# A minibinder against a pentapeptide repeat protein

The target was a pentapeptide repeat-containing protein from Enterobacterales, possibly a single domain of it. The binding site took in a target strand, nearby loops and the face of a helix.

Target sequence: MNSADLSKILEEHKVWITSIRESGSRANLCGANLCGANLCGANLCGANLPDLTFVILGEKYFISITNGEYVRAGCQNHTVEEWRKYSKQEIAEMDGRKALKFYPRLLSIIDFYLGAGEWPDWVKNDGEE

Starting 80-residue binder: MEKPDPRLLYALEIYHELKRRGYRVKPAVFSRLDERTAEISINYTREKDDDREVYGFTIYRIEIEGDNLRAKRIYEREVN

Computed backbone of the complex, before any changes:
Amino acid sequence: MNSADLSKILEEHKVWITSIRESGSRANLCGANLCGANLCGANLCGANLPDLTFVILGEKYFISITNGEYVRAGCQNHTVEEWRKYSKQEIAEMDGRKALKFYPRLLSIIDFYLGAGEWPDWVKNDGEE
Amino acid sequence: MEKPDPRLLYALEIYHELKRRGYRVKPAVFSRLDERTAEISINYTREKDDDREVYGFTIYRIEIEGDNLRAKRIYEREVN
């Protein structure tokens, strides 16, 4: 799916939401690849997405979890196992200080959705509790 | 440990409750709308009769009121 197609789908969906589901079209993003898409501020309430997809809107990054094993944050889509093993430098290379600040919250979200797991030592030692 | 939004936690309880009741939960979307209000939309299927599936879609609004959370189903539609 290209960005022009996605923009059109989201605009029709926005009309569907704001018209209280009387006009526009409900988004159908089943099978869509949303890597790199800027969905910040988009309302995907009610959208049809791929099966076993959980989307969280309103965080600093677009977050989705698919098949209970892949976690997307913004343009980064990695397994839960990978997310729990990144070094500080690797997270910083993703999106600098913004990524570093968000990373512990992302790990918390993963834990609540999928169950608790190990966190990298550098996150635990920095202790932003 | 930093905790996720309590409205997200409540939305996850709703999500898992539907699964426990035998609904096949398809995609779901949690949206933080403002400091008080969030919504979860849930697409699902369930069996009606024989092997026929009903496709459904529902939205719950979750609001912070004082120290409490309240959830209300604000939309539901099913098609055969």

All structures were computed, and every gain or loss in binding reflects how a model judged a variant's interface, with nothing measured. Each design added mutations to the best binder so far, called the parent.

## The paired strands and the N-terminal loop

Leu9Ile/Phe30Met came out far behind in the prediction. Binder Leu9, in the first helix, had rested against target Phe112. Binder Phe30, in the first strand, had touched target Ile56 while its backbone hydrogen-bonded to target Val55 and Leu57. The variant could not be placed reliably, although both replacements were hydrophobic, suggesting that shape mattered at one or both positions.

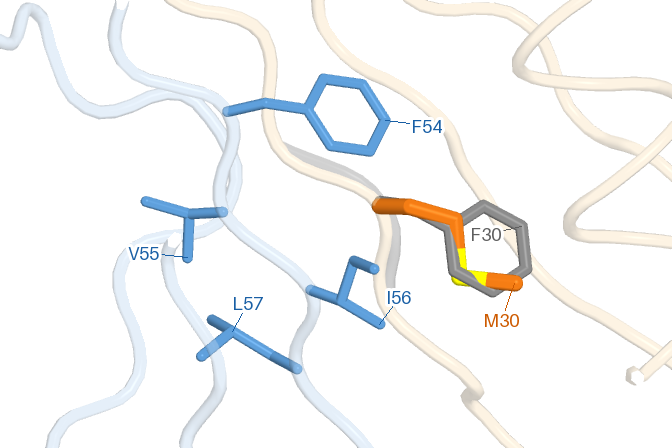
Phe30Met beside target Phe54, Val55, Ile56 and Leu57, with the old side chain gray, the new one orange and target residues blue. In every panel, a dashed line is a polar contact in that particular model; the text follows the consensus of the predictions, so the two can differ.

Met1Lys/Leu8Val was expected to hurt. The binder's first residue left target Trp119 for Glu129. In the helix, binder Val8 still reached target Ile56, but valine is shorter and less suited to helices than leucine, which may have contributed.

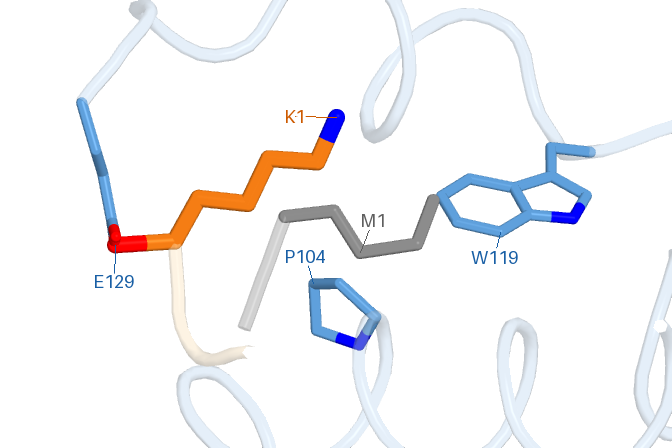
Met1Lys with target Pro104, Trp119 and Glu129, the old binder laid onto the new pose.

Pro4Val/Ser31Ile fell far behind in the prediction. Binder Pro4, in the N-terminal loop, had lain against Ser108, Ile109 and Phe112 of the target helix, and binder Ser31 against target Leu57. The new complex was too uncertain to show which change mattered.

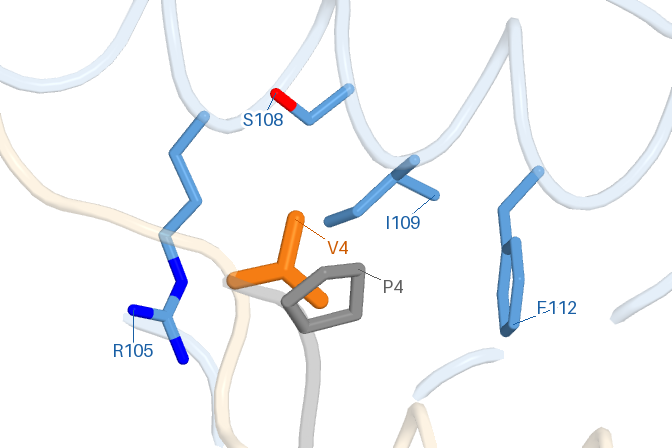
Pro4Val near target Arg105, Ser108, Ile109 and Phe112.

Ala28Ser/Phe30Met/Phe57Glu was also expected to hurt badly, and gave no trustworthy structure. Binder Ala28 had paired with the backbone of target Thr53 and Val55 and touched target Phe54, while binder Phe57, in the third strand, had met target Trp16 and Gly46. Polar groups in these nonpolar contacts may have been costly, though the recurring Phe30Met was equally suspect.

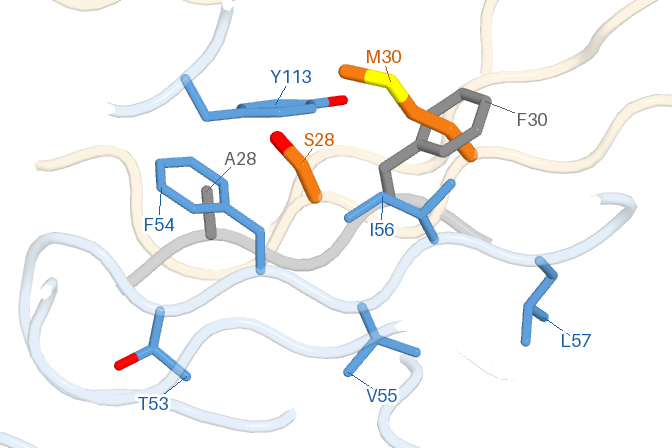
Phe30Met and Ala28Ser along target Thr53 to Leu57.

Leu9Ala/Pro27Ala/Val29Ala came out behind in the prediction, with its placement unresolved. Besides shortening binder Leu9, it trimmed two first-strand side chains: Pro27, which had touched target Leu49, and Val29, which had touched target Leu44, Val55 and Leu57. Alanine probably buried too little of these surfaces.

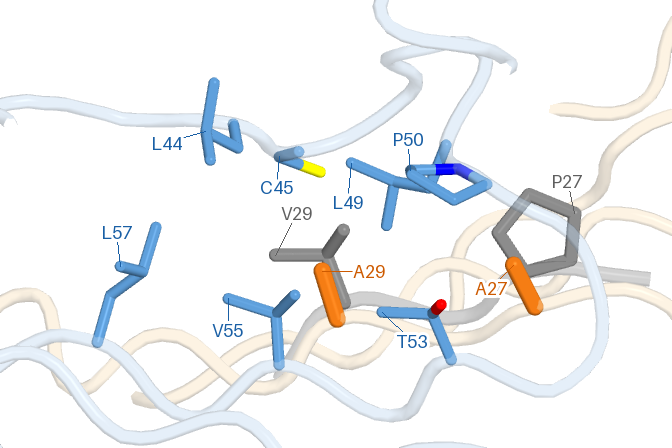
Val29Ala and Pro27Ala near target Leu44, Leu49, Val55 and Leu57.

## The target's aromatic patch and helix face

Leu12Ile/Lys19Arg/Glu53Val came out ahead in the prediction and became the parent. Binder Ile12 met the same aromatic patch as leucine had: target Phe54, Phe112 and Tyr113. Binder positions 19 and 53 made no lasting target contact before or after. Valine may have favored the binder's third strand, but the contacts did not explain the gain.

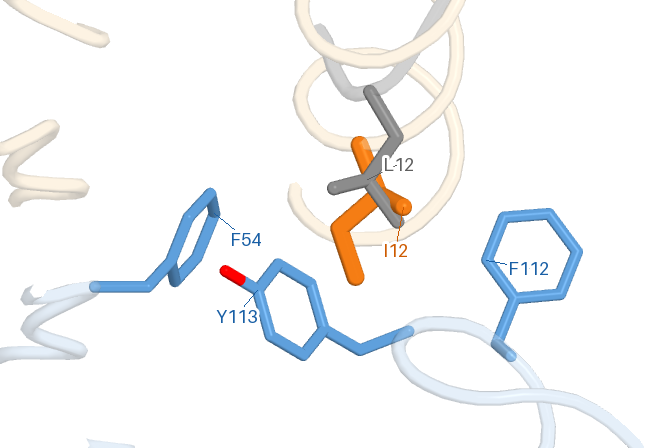
Leu12Ile with target Phe54, Phe112 and Tyr113.

Phe30Leu/Ser41Leu was expected to hurt severely, and the model could not settle on a complex. Binder Ser41, in the second strand, had no consistent target contact in this parent. Suspicion therefore fell again on losing the binder's Phe30 ring beside target Ile56, although that change was never tested alone.

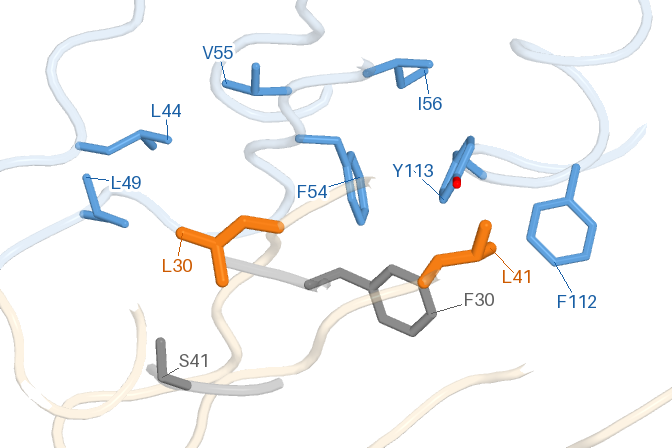
Phe30Leu and Ser41Leu with target residues including Leu44, Phe54, Val55 and Ile56.

Lys3Pro/Pro4Leu was expected to help and was carried forward. Binder Pro3 kept the backbone hydrogen bond to target Arg105, and binder Leu4 reached that arginine as well as target Ser108 and Ile109. Binder Glu2 gained a backbone hydrogen bond to it too. Proline may have stiffened the loop while leucine covered more of the target helix.

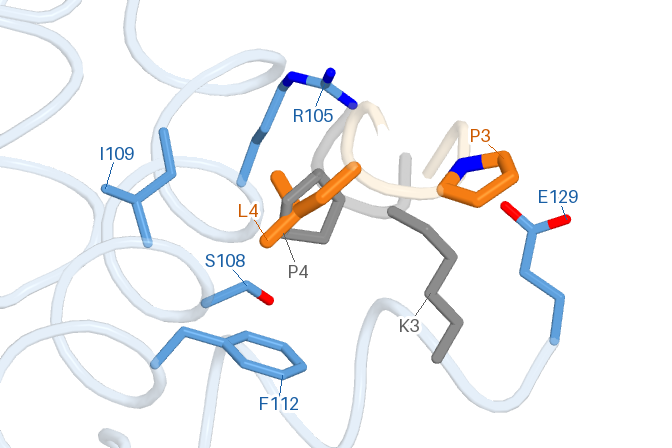
Pro4Leu and Lys3Pro near target Arg105, Ser108, Ile109 and Phe112.

## The first strand and its neighbors

Tyr15Arg/Lys26Gln/Arg32Phe ended far behind in the prediction. In the binder helix, Arg15 still touched target Tyr113 but lost tyrosine's hydrogen bond to it and the contact with target Phe54. Binder Gln26 gave up a salt bridge to target Asp51 and backbone bonds to target Leu52 and Thr53, plausibly loosening that end of the strand pair. Binder Phe32 added contacts with target Leu57 and Glu59, apparently too little to compensate.

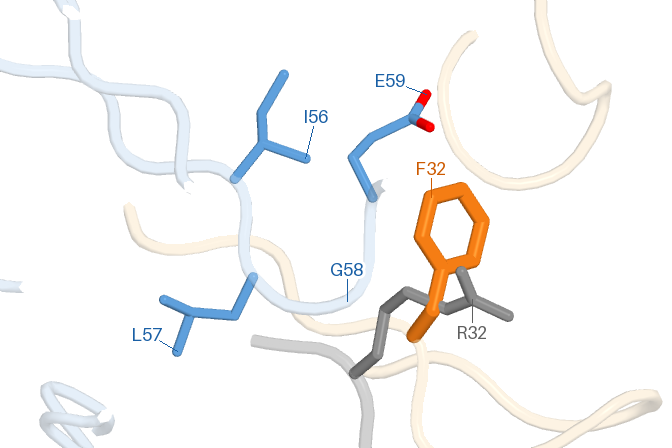
Arg32Phe beside target Ile56, Leu57, Gly58 and Glu59.

Arg32Lys/Ile40Leu/Ser41Asn left predicted binding about level, so the parent stayed. Binder Lys32 only grazed target Gly58, and binder Leu40 kept isoleucine's contact with target Phe54. Binder Asn41 lacked the hydrogen bond that serine, in this parent, made to the backbone of target Gly46. These contacts seemed forgiving of modest changes.

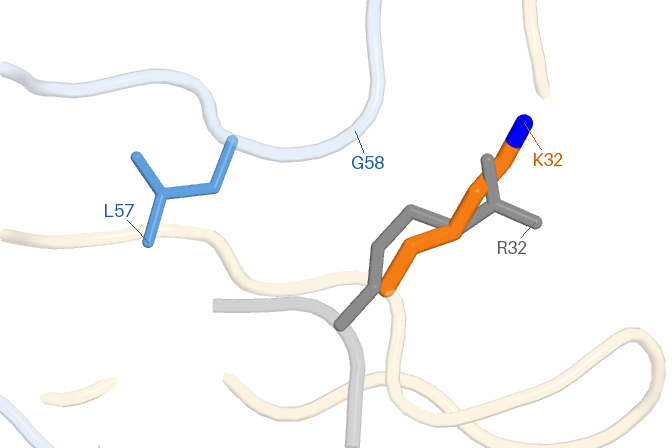
Arg32Lys beside target Leu57 and Gly58.

Asp5Asn/Tyr15Gln/Val29Asn came out far behind in the prediction, without a dependable binding mode. Binder Asp5 had only brushed target Arg105. More likely causes were removing the binder's Tyr15 ring from the aromatic patch and putting an amide, which needs hydrogen-bond partners, among target Leu44, Val55 and Leu57.

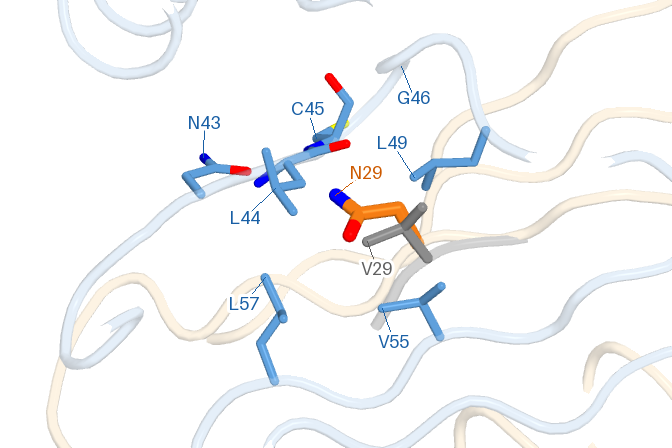
Val29Asn near target Leu44, Val55 and Leu57, the variant laid onto the earlier design's pose.

Leu9Arg/Leu33Ala/Tyr75Lys was expected to hurt greatly. Binder Arg9 still touched target Phe112 but brought charge to a nonpolar contact, and binder Ala33, in a loop, no longer reached target Asn43. In the binder's fourth strand, Lys75 traded a hydrogen bond to target Arg21 for a probable repulsion between positive charges.

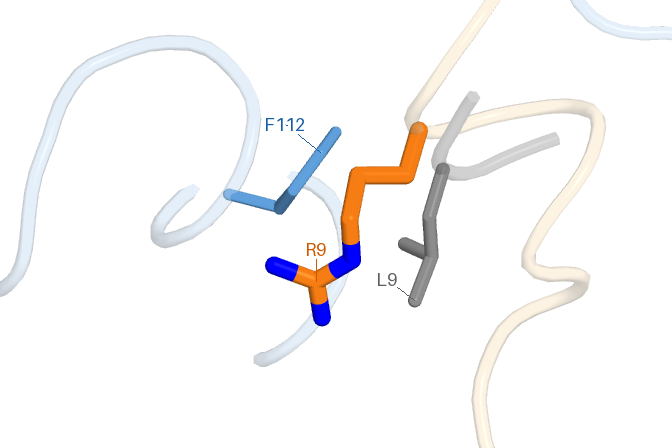
Leu9Arg beside target Phe112.

## The first helix and the edges of the site

Glu13Met/Tyr15Arg/Pro27Leu moved ahead in the prediction and became the parent. Binder Met13 reached target Phe112, which glutamate had not. Binder Leu27 touched target Leu44 and Thr53 as well as Leu49. This time binder Arg15 preserved tyrosine's contacts with target Phe54 and Tyr113, including the hydrogen bond, so arginine itself was tolerable here. Broader hydrophobic coverage plausibly explained the gain.

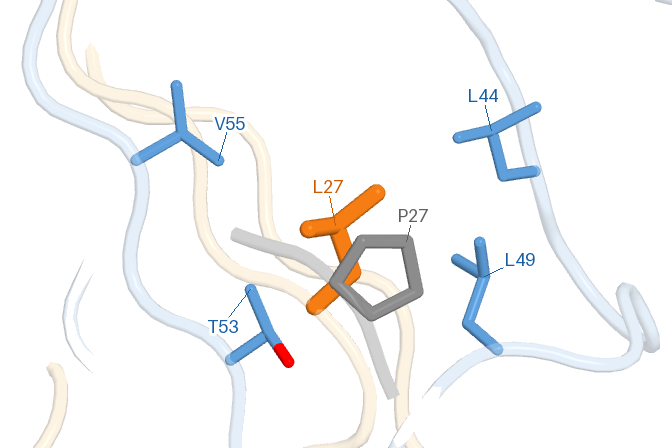
Pro27Leu with target Leu44, Leu49, Thr53 and Val55, the old binder laid onto the new pose.

Met1Leu/Val25Pro/Ile40Val made no real difference to the prediction and was not kept. Binder Leu1 held on to target Pro104 but not Arg105, binder Pro25 settled against target Leu52, and binder Val40 drew back from target Phe54. Small gains and losses may have cancelled.

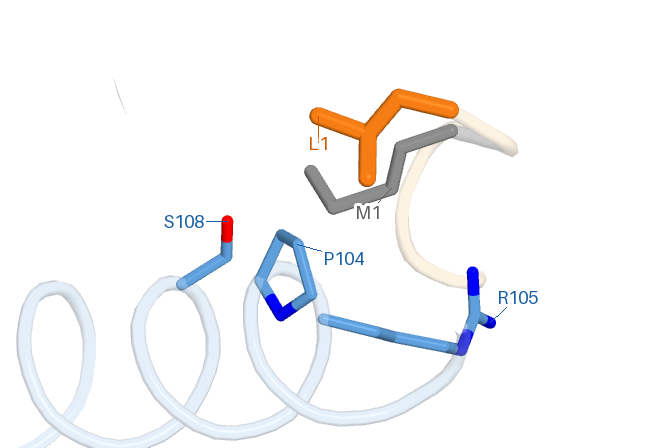
Met1Leu near target Pro104, Arg105 and Ser108.

Asp5Ser/Leu8Ile/Leu27Phe dropped far behind in the prediction, and its position on the target was unclear. Binder Asp5 had been marginal, but binder Leu8 had bridged target Ile56 and Ile109. Isoleucine, branched near the backbone like the earlier valine, may have fitted poorly there, or phenylalanine may have crowded the space beside target Leu44, Leu49 and Thr53.

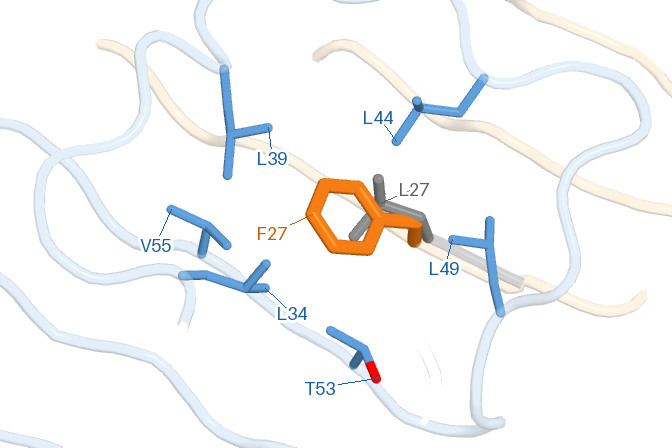
Leu27Phe among target Leu39, Leu44, Leu49, Thr53 and Val55.

Pro3Lys/Leu9Asn/Arg24Lys was expected to hurt. Binder Lys3 kept the backbone bond to target Arg105, but binder Glu2 and Leu4 lost their hold on that residue. Binder Asn9 offered target Phe112 a polar partner, and binder Lys24 lacked arginine's salt bridge to target Asp51. Any of these could have contributed.

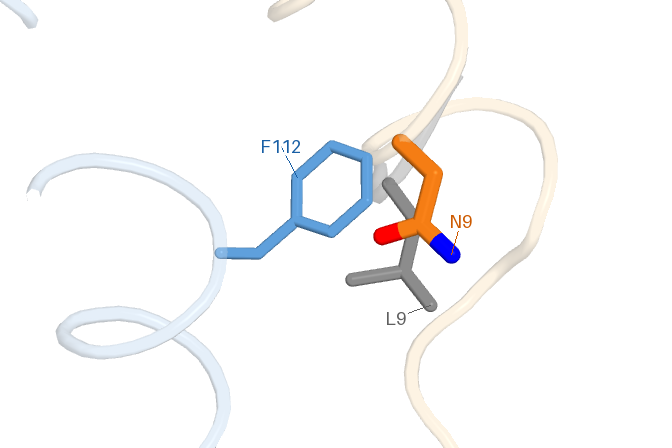
Leu9Asn beside target Phe112.

Ile12Leu/His16Val/Ala28Phe came out far behind in the prediction. Binder Leu12 kept its aromatic partners, but binder Val16 lost histidine's contact with target Tyr113 and the hydrogen bond to its backbone. Binder Phe28 stayed paired with the target strand, yet its bulk beside target Phe54 may have displaced neighbors: binder Met13, Arg15 and Leu27 all lost contacts.

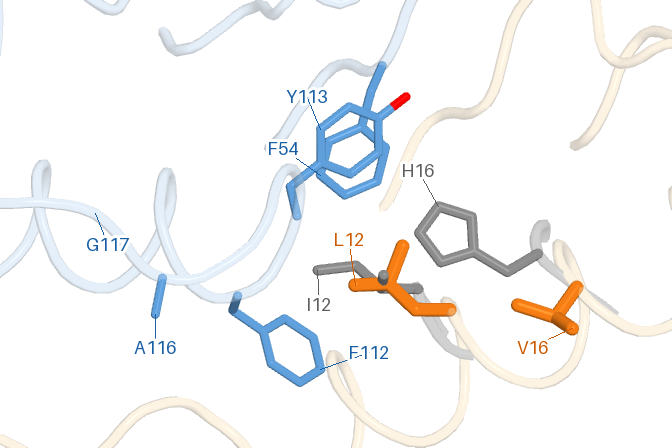
Ile12Leu and His16Val near target Phe54, Phe112 and Tyr113.

Ala11Ile/Val79Asp/Asn80Ile was expected to hurt substantially. Binder Ile11 pressed on target Phe54, which alanine had hardly reached. At the binder's C-terminus, Asp79 gained a salt bridge to target Arg26, and Ile80 lost a faint contact with target Arg21. The binder shifted, parting its Ile12 from target Phe54 and its Met13 from target Phe112, so the new contacts seemingly came at the expense of better ones.

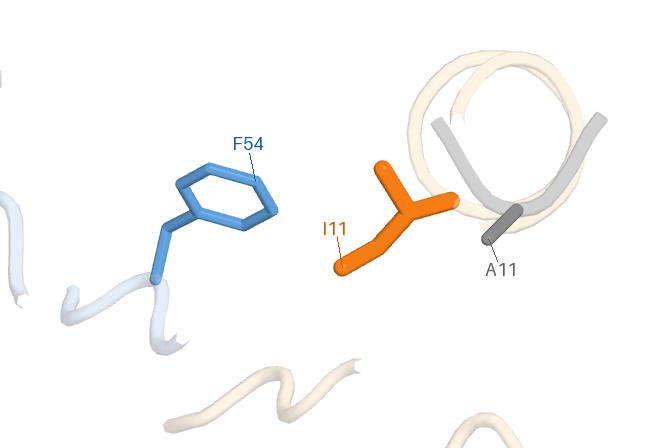
Ala11Ile beside target Phe54, the old binder laid onto the new pose.

## The interface as a whole

The best design carried Lys3Pro/Pro4Leu/Leu12Ile/Glu13Met/Tyr15Arg/Lys19Arg/Pro27Leu/Glu53Val. It came out far ahead of the starting binder in the prediction, with a confidently modelled interface.

Final sequence: MEPLDPRLLYAIMIRHELRRRGYRVKLAVFSRLDERTAEISINYTREKDDDRVVYGFTIYRIEIEGDNLRAKRIYEREVN

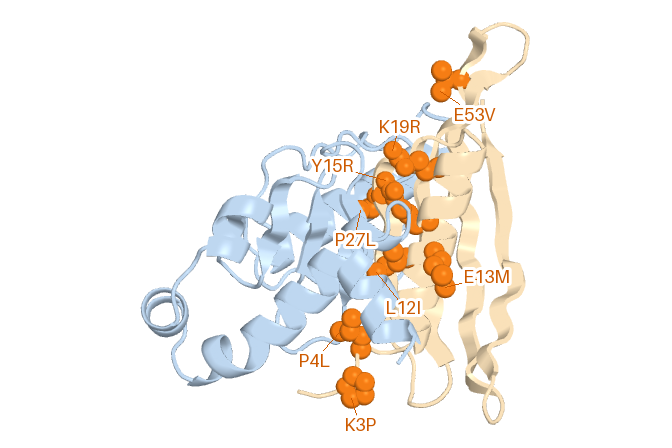
The final complex, with the target pale blue, the binder pale orange and side chains that differ from the start as orange spheres.

Because mutations always came in groups, the preferences of single positions remained inferences. The predictions favored a binder strand paired with the backbone of target Leu52 to Leu57. That strand carried leucine at 27 and valine at 29 against the target's aliphatic surface, a small alanine at 28 and phenylalanine at 30, with Arg24 and Lys26 facing target Asp51.

They also favored a binder helix covering target Ile56, Ile109 and the aromatic patch, with leucines at 8 and 9, isoleucine at 12 and methionine at 13. Binder Arg15 and His16 supplied hydrogen bonds to target Tyr113, and binder Pro3 and Leu4 laid the N-terminal loop along the target helix at Arg105.

The changes to avoid, as the predictions had it, were polar or shortened side chains at binder positions 9 and 29, branching near the backbone at 8, loss of the ring at 30, extra bulk at 11 or 28, an aromatic ring at 27, and positive charge beside target Arg21.